# Mutating a minibinder against a Nocardia alpha/beta hydrolase

The target is an alpha/beta hydrolase family protein from Nocardia, or possibly one domain of it.

Target sequence: MHYRVWPAGSPHTVAVLLHGLGQCSADYHRFARALNRCGITVFGIDQIGHGLSEGEWHAMAPIEDLASNASALIGLAAAEHPHLPFVLIGHSLGAGTAVVALAEEPGASARIARVVLLGTPEQVPVQGYSPPPVPTLVLHGADDRRAPIAPIRAWAGTSPTCRLIEIDDAGHDLLHEPVHRRLTREIIEFARAEDDRVPVRSRDVHRPRTVGRSAVGVPVR

Starting binder: GLTLIITVTPDGHVDEVQERFESGDDDEEALERLFLRRFGGSRDRRRRLRLFLEYIRAQMERNEEDEDDDDPTIERHVFRNADGGMIDFTVR

A model of the two together, with the target as the first chain:
């Protein structure tokens, strides 16, 4: 397995990036550098059969093998950054890889705080995978001819933690289209979103009567 | 010239080698020998090494020509074997 790391100087977040079919991590250099400038260190995999990873062709390796490699990379990145939150970002085949990794692997689901899915293939809902059980941003081009939006709209709507943004005048490969600057800002904003572990109300919950007690201490994080 | 920091973890041992590479065929041949010594000479590994060397050449050209980007030239390239062996290249 080959992967790239674009280190940020003082990172507050780690992103793990899964590319689509026929791509490699090098195709995301501009995006990774933009994330770096906002305090996000990026680990970009080369999927099986792509870039500098092993494999002879851009063939359809079983999705489970791609998910296993993604989970291994998450583990390696977590060893380097044991206290930072992780964002998993996947495009097309990489979006499918992300969903499968989170559904089927313990290391991935234990570490990933947020998910970004771009150009999600309809095979994800067709094969019965639910949206990830963590905050998930789904970005989809309205004119995507490779991954039709209608199945993804229905699929994203089944989860309260899933937010779909439909991108007008955009196709499948969103981060290589004219909208890439806007979408990069959306992803950065989502990746650095405040951690809402506990509501601003204190853990000494007021009984359901008159309000008037002083709240003391707000845990959280 | 590029500075390569090379971390090798054969059989669970961390072995760090720092090399400075100037532009030239001799530096590429030395890097090739290091990679093949640590990873072996399988047909697939030789192909991956050639692709990596091509990427390093392109990175050197980009670093010399890049005035339109605030690009710090630091990247890491990590190769991990199925047997747990690892080579980590830090490129400047």
């Amino acid at each position: 397995m080959h992967y790239r790391v674009w280190p940020a100087g003082s990172p507050h977040t780690v992103a793990v990036l899964l590319h689509g079919l026929g791509q490699c991590s090098a195709d995301y250099h501009r995006f990774a550098r933009a994330l770096n400038r906002c305090g996000i260190t990026v680990f970009g995999i080369d999927q099986i059969g792509h870039g500098l990873s092993e494999g002879e062709w851009h063939a359809m390796a079983p999705i489970e093998d791609l998910a296993s490699n993604a989970s291994a990379l998450i583990g390696l990145a977590a060893a380097e950054h044991p206290h930072l939150p992780f964002v998993l970002i996947g495009h097309s085949l990489g979006a499918g890889t992300a969903v499968v990794a989170l559904a089927e692997e313990p290391g991935a689901s234990a570490r990933i705080a947020r998910v970004v899915l771009l150009g999600t293939p309809e095979q994800v809902p067709v094969q019965g995978y639910s949206p990830p059980p963590v905050p998930t941003l789904v970005l989809h081009g309205a004119d995507d001819r490779r991954a039709p939006i209608a199945p993804i709209r229905a699929w994203a709507g089944t989860s309260p933690t899933c937010r779909l943004i439909e991108i007008d005048d955009a196709g499948h490969d969103l981060l290589h289209e004219p909208v890439h600057r806007r979408l990069t800002r959306e992803i950065i904003e989502f990746a650095r979103a405040e951690d809402d572990r506990v509501p601003v109300r204190s853990r000494d919950v007021h009984r359901p009567r008159t309000v008037g007690r002083s709240a003391v201490g707000v845990p959280v994080r | 010239g590029l500075t390569l920091i090379i971390t090798v973890t054969p059989d669970g041992h961390v072995d760090e080698v720092q090399e400075r590479f100037e532009s030239g065929d001799d530096d590429e041949e030395a890097l090739e020998r290091l990679f093949l010594r640590r990873f072996g000479g399988s047909r697939d590994r030789r192909r991956r090494l050639r692709l990596f060397l091509e990427y390093i050449r392109a990175q050197m050209e980009r670093n010399e020509e890049d005035e339109d980007d605030d690009d710090p030239t630091i990247e890491r390239h990590v190769f991990r074997n199925a047997d747990g062996g690892m080579i980590d290249f830090t490129v400047r």

All structures and binding changes described here are computational predictions, not laboratory measurements.

## Step 1

With binder mutations Tyr55 to Glu and Thr73 to Lys, the predicted interaction benefits. On the binder's second helix, Tyr55 only rests against target Arg4, whereas the negatively charged Glu55 adds a salt bridge to it. In a binder loop, Lys73 reaches target Arg33, and the backbone of neighboring Ile74 gains a hydrogen bond to the same arginine. Either mutation could be responsible, and both enter the parent sequence, the best design so far.

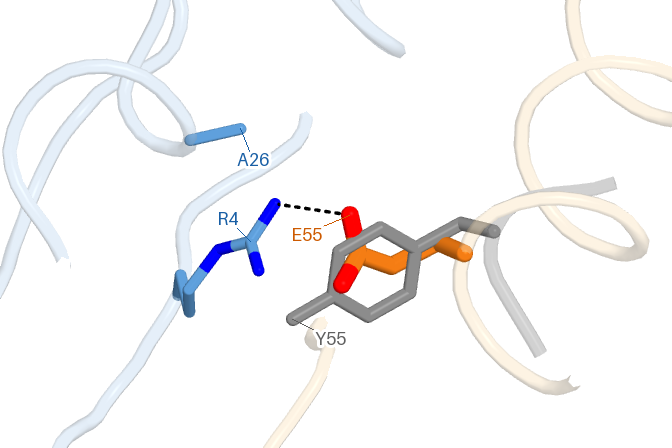
Tyr55 to Glu, with the old side chain gray, the new one orange, and target Arg4 and Ala26 blue. Only one of the repeated predictions is pictured each time, with dashes for its possible hydrogen bonds; the text counts only contacts that most of the models share.

## Step 2

If Glu55 to Tyr and Glu75 to Phe are made, binding is likely to be far poorer. Both glutamates pair with target Arg4, and Glu75, on the binder's third strand, also pairs with target Arg33. The variant has no reliable modelled placement, so the lost charge pairing is only an inferred cause. The parent sequence stays.

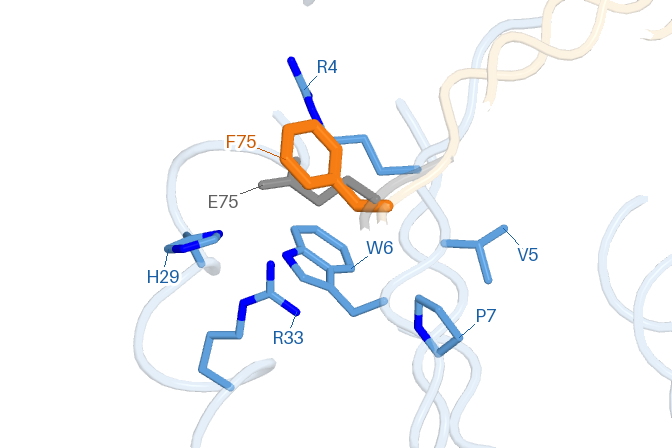
Glu75 to Phe near target Arg4, Trp6 and Arg33.

## Step 3

When it comes to Arg47 to Pro and Arg62 to Ile, both in the second helix, predicted binding gets much worse. Arg47 grazes the target loop around Gly51, and Arg62 lies against target His29; neither replacement keeps a steady contact. Binder Arg48 also loses its salt bridge to target Glu54, perhaps because proline distorts the helix. Both mutations are dropped.

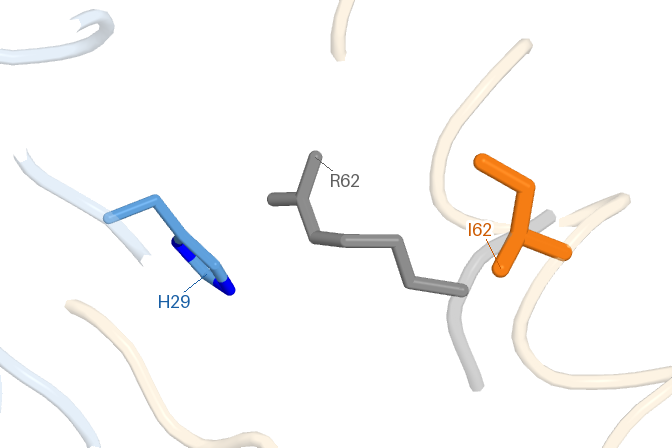
Arg62 to Ile beside target His29.

## Step 4

Compared with the parent sequence, the variant with Leu51 to Phe and Val78 to Ile is predicted to bind worse, and is set aside. Ile78 preserves valine's backbone hydrogen bond and packing with target Tyr3. On the helix, Phe51 presses against target Gly51, Leu52 and Trp57, where leucine only brushes the loop. Nothing is visibly lost, so the contacts do not explain the decline.

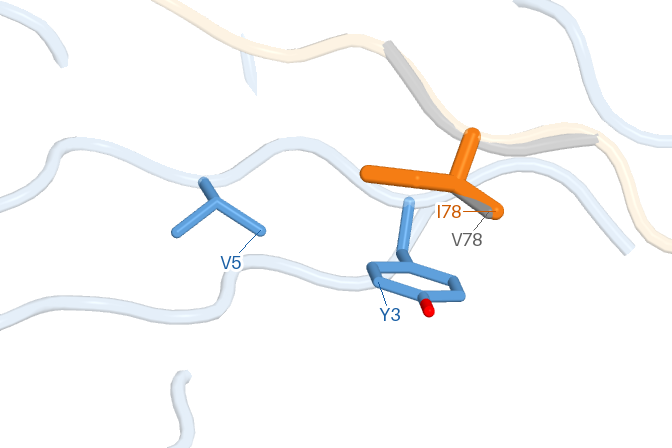
Val78 to Ile beside target Tyr3 and Val5.

## Step 5

Given Arg48 to Val, Val78 to Tyr and Phe79 to Ala, the binder will likely bind far worse. In the parent sequence, Arg48 hydrogen-bonds to the backbone of target Leu52, while Phe79 covers target His2 and Leu52. Shortening both plausibly removes that support, and tyrosine may crowd the strand, but the variant's position is too uncertain to tell. None is kept.

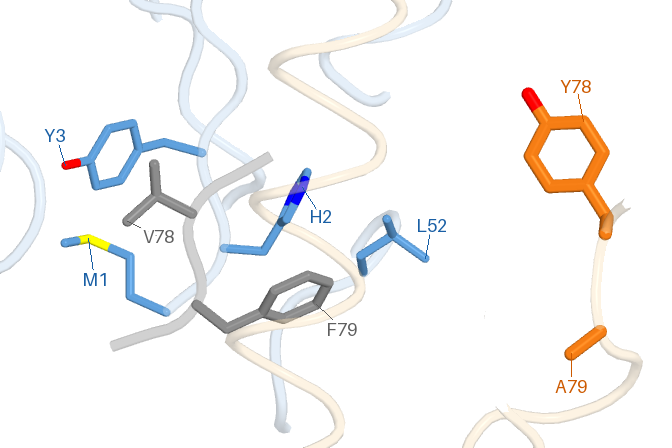
Val78 to Tyr and Phe79 to Ala, overlaid on the parent's pose near target His2, Tyr3 and Leu52.

## Step 6

With Arg47 to Gln, Glu75 to Ala and Phe79 to Tyr, the modelled interaction suffers greatly. Alanine cannot form Glu75's salt bridges, and tyrosine adds a polar hydroxyl to a ring that sits against hydrophobic target Leu52. Either could matter, though no dependable complex emerges to check. The parent sequence stands.

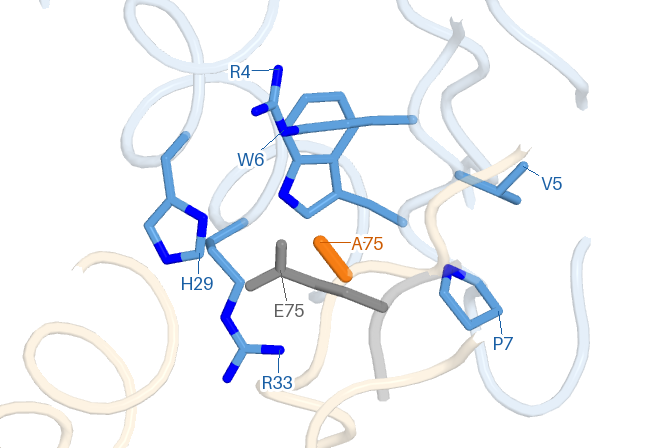
Glu75 to Ala near target Arg4, Trp6 and Arg33.

## Step 7

If Glu19 to Ile and Arg45 to Ala are made, binding is likely to be better. Position 19, on the second strand, and position 45, on the second helix, have no lasting target contact before or after, and binder Arg48 even loses its salt bridge to target Glu54. The contacts do not explain the gain. Since isoleucine suits strands and alanine suits helices, a steadier fold is one possibility. Both join the parent sequence.

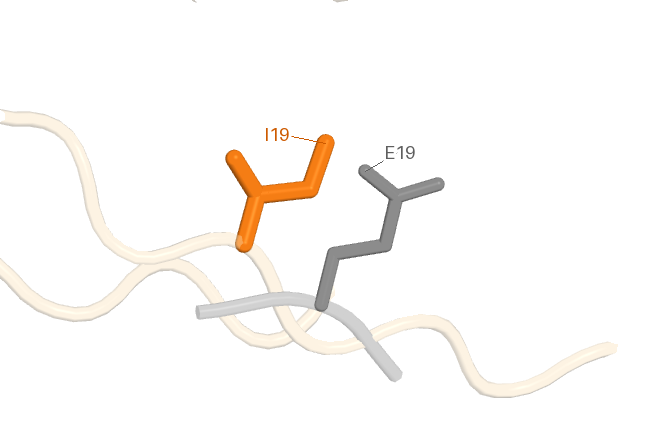
Glu19 to Ile, with no target residue close enough to draw.

## Step 8

As for Arg48 to Ser, Leu51 to Ile and Phe79 to Gly, predicted binding gets much worse, with no trustworthy arrangement of the two proteins. All three original residues contact target Leu52, so the mutations probably dismantle its surroundings. Flexible glycine may also loosen the binder's strand. All are discarded.

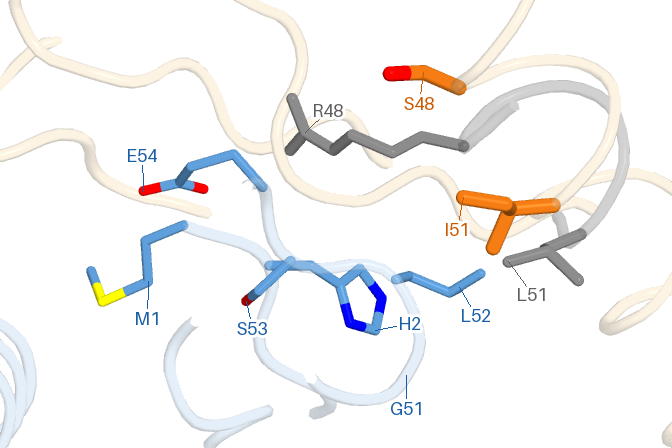
Arg48 to Ser and Leu51 to Ile, overlaid on the parent's pose near target Gly51 through Glu54.

## Step 9

Set against the parent sequence, the variant with Arg48 to Gln and Arg80 to Ile has roughly equivalent predicted binding. Gln48 gives up packing against target Ser53 and Glu54 but still hydrogen-bonds to the backbone of target Leu52. Ile80 leaves target Leu76 but retains its backbone bond to target Met1. Those hydrogen bonds may matter more than the lost packing. Neither mutation is adopted.

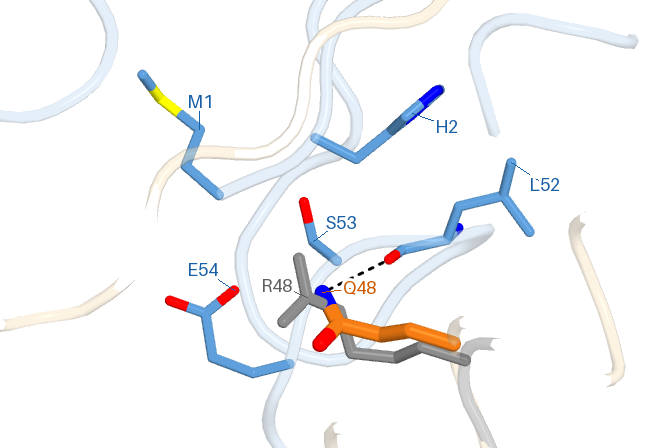
Arg48 to Gln beside target Leu52, Ser53 and Glu54.

## Step 10

If the binder receives Phe52 to Gln, Lys73 to Glu and Arg76 to Trp, it will likely bind far worse. The mutations remove a ring from target Leu52, reverse a charge beside target Arg33, and forfeit a salt bridge to target Glu80. The variant cannot be placed reliably, and no single cause can be separated out. The parent sequence is retained.

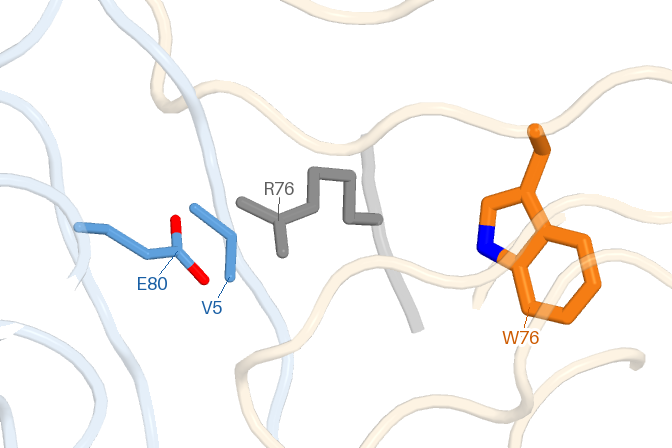
Arg76 to Trp, overlaid on the parent's pose beside target Val5 and Glu80.

## Step 11

With Glu75 to Leu and Phe79 to Ala, the computed interaction suffers badly, leaving no convincing bound structure. Leucine cannot pair with target Arg4 or Arg33, and alanine is probably too small to cover target His2 and Leu52. Phe79 to Ala also appears in step 5, which casts suspicion on it without isolating it. Neither is carried forward.

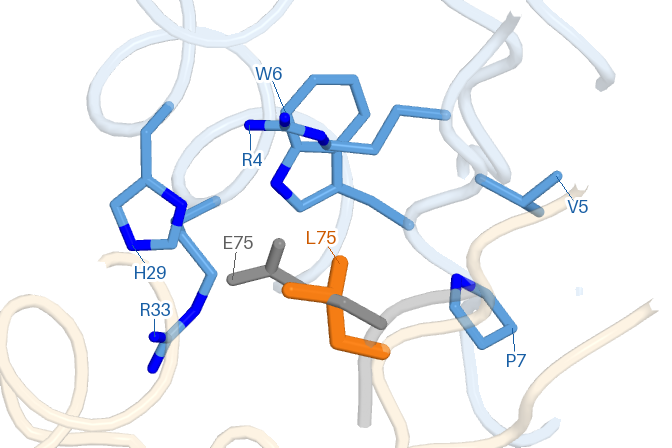
Glu75 to Leu near target Arg4, Trp6 and Arg33.

## Step 12

If Val17 to Arg, Gln59 to Tyr and Arg80 to Ile are made, binding is expected to be better. Positions 17, on the second strand, and 59, on the second helix, make no persistent target contact in either form. Ile80 again keeps the backbone bond to target Met1 and loses target Leu76. The contacts leave this improvement unexplained, and all three enter the parent sequence.

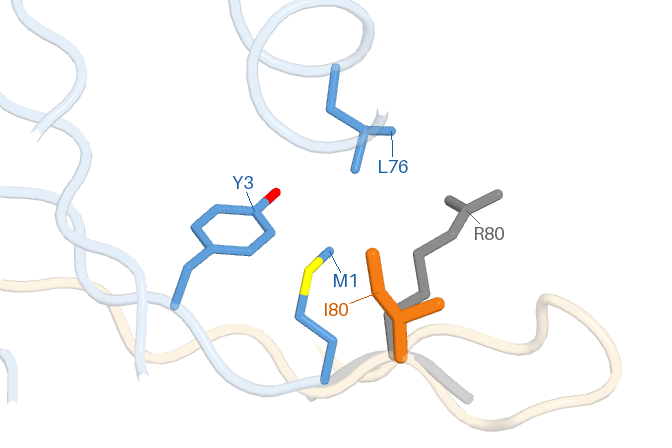
Arg80 to Ile near target Met1, Tyr3 and Leu76.

## Step 13

When it comes to Leu51 to Phe and Phe79 to Leu, predicted binding gets much worse. Phe51 spreads onto target Gly51 and Trp57, as in step 4, while Leu79 keeps target His2 but no longer reaches target Leu52. That gap may be why the decline is steeper this time. Both are dropped.

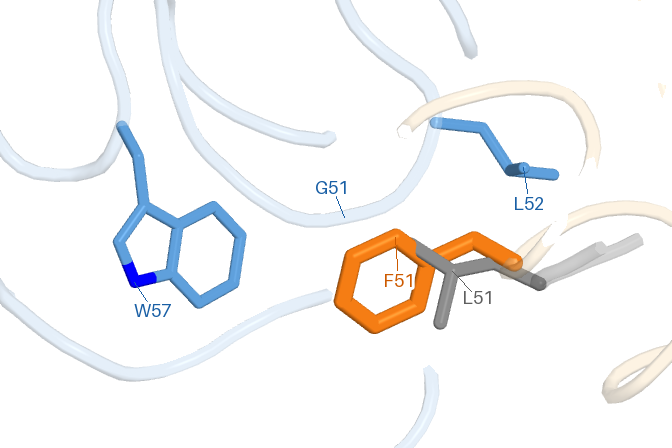
Leu51 to Phe against target Gly51, Leu52 and Trp57.

## Step 14

Compared with the parent sequence, the variant with Ile6 to Val and Ala30 to Ser is modelled as about equivalent. These modest changes, in the first strand and first helix, involve no steady target contact, although binder His77 gains packing against target His2. Neither is kept.

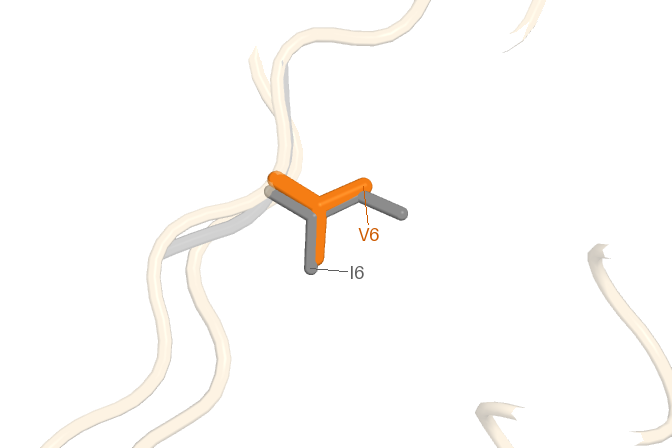
Ile6 to Val, with no target residue near enough to show.

## Step 15

Given Asp69 to Ala and Glu75 to Leu, the binder will likely bind much as before. Loop position 69 has no stable target partner either way. Leu75 trades the salt bridge with target Arg4 for packing against target Trp6, a hydrophobic contact that may compensate. This points further toward Phe79 to Ala in step 11, though the background differs. The parent sequence stays.

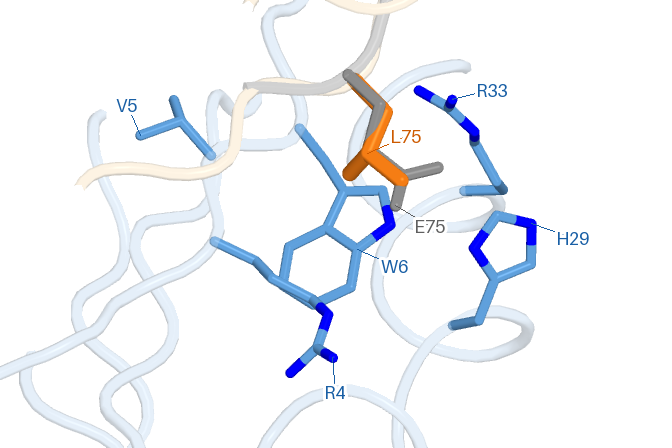
Glu75 to Leu beside target Arg4 and Trp6.

## Step 16

With Ser42 to Thr, Pro72 to Gly and Glu75 to Leu, the predicted interaction is essentially unaffected. Leu75 again exchanges target Arg4 for Trp6. Neither mutated loop position holds a target contact, though binder Asp70 gains bonds to target His29 and Arg33 without apparent net benefit. None is adopted.

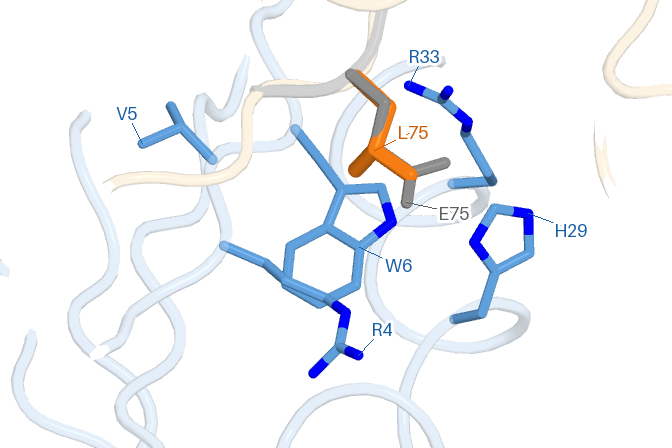
Glu75 to Leu among target Arg4, Trp6, His29 and Arg33.

## The resulting design

The best design comes from step 12 and is predicted to bind far better than the start. It carries Val17 to Arg, Glu19 to Ile, Arg45 to Ala, Tyr55 to Glu, Gln59 to Tyr, Thr73 to Lys and Arg80 to Ile.

Final sequence: GLTLIITVTPDGHVDERQIRFESGDDDEEALERLFLRRFGGSRDARRRLRLFLEEIRAYMERNEEDEDDDDPKIERHVFINADGGMIDFTVR

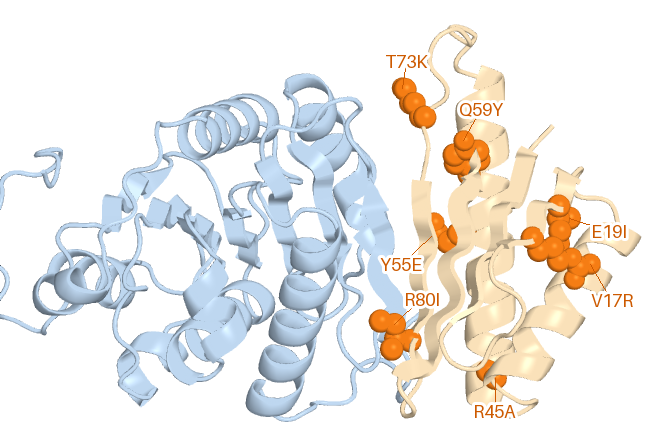
The final complex, with the target pale blue, the binder pale orange and the mutated side chains as orange spheres.

## What this target wants

The predictions favor a binder strand paired with the target's first strand, with backbone hydrogen bonds from binder positions 76, 78 and 80 to target Val5, Tyr3 and Met1. Around target Leu52, they favor the binder's hydrophobic Leu51, Phe52 and Phe79, plus a hydrogen-bond donor, Arg or Gln, at 48. Binder Glu55 and Arg76 complement the charges of target Arg4 and Glu80, while position 75 accepts Glu or Leu in the final background.

The predictions argue most consistently against replacing binder Phe79. They also disfavor variants with Phe at 51, short side chains at 48 or Pro at 47. Because every mutation arrives with others, these preferences remain inferences. Positions outside the interface deserve attention too, since they figure in two of the predicted gains.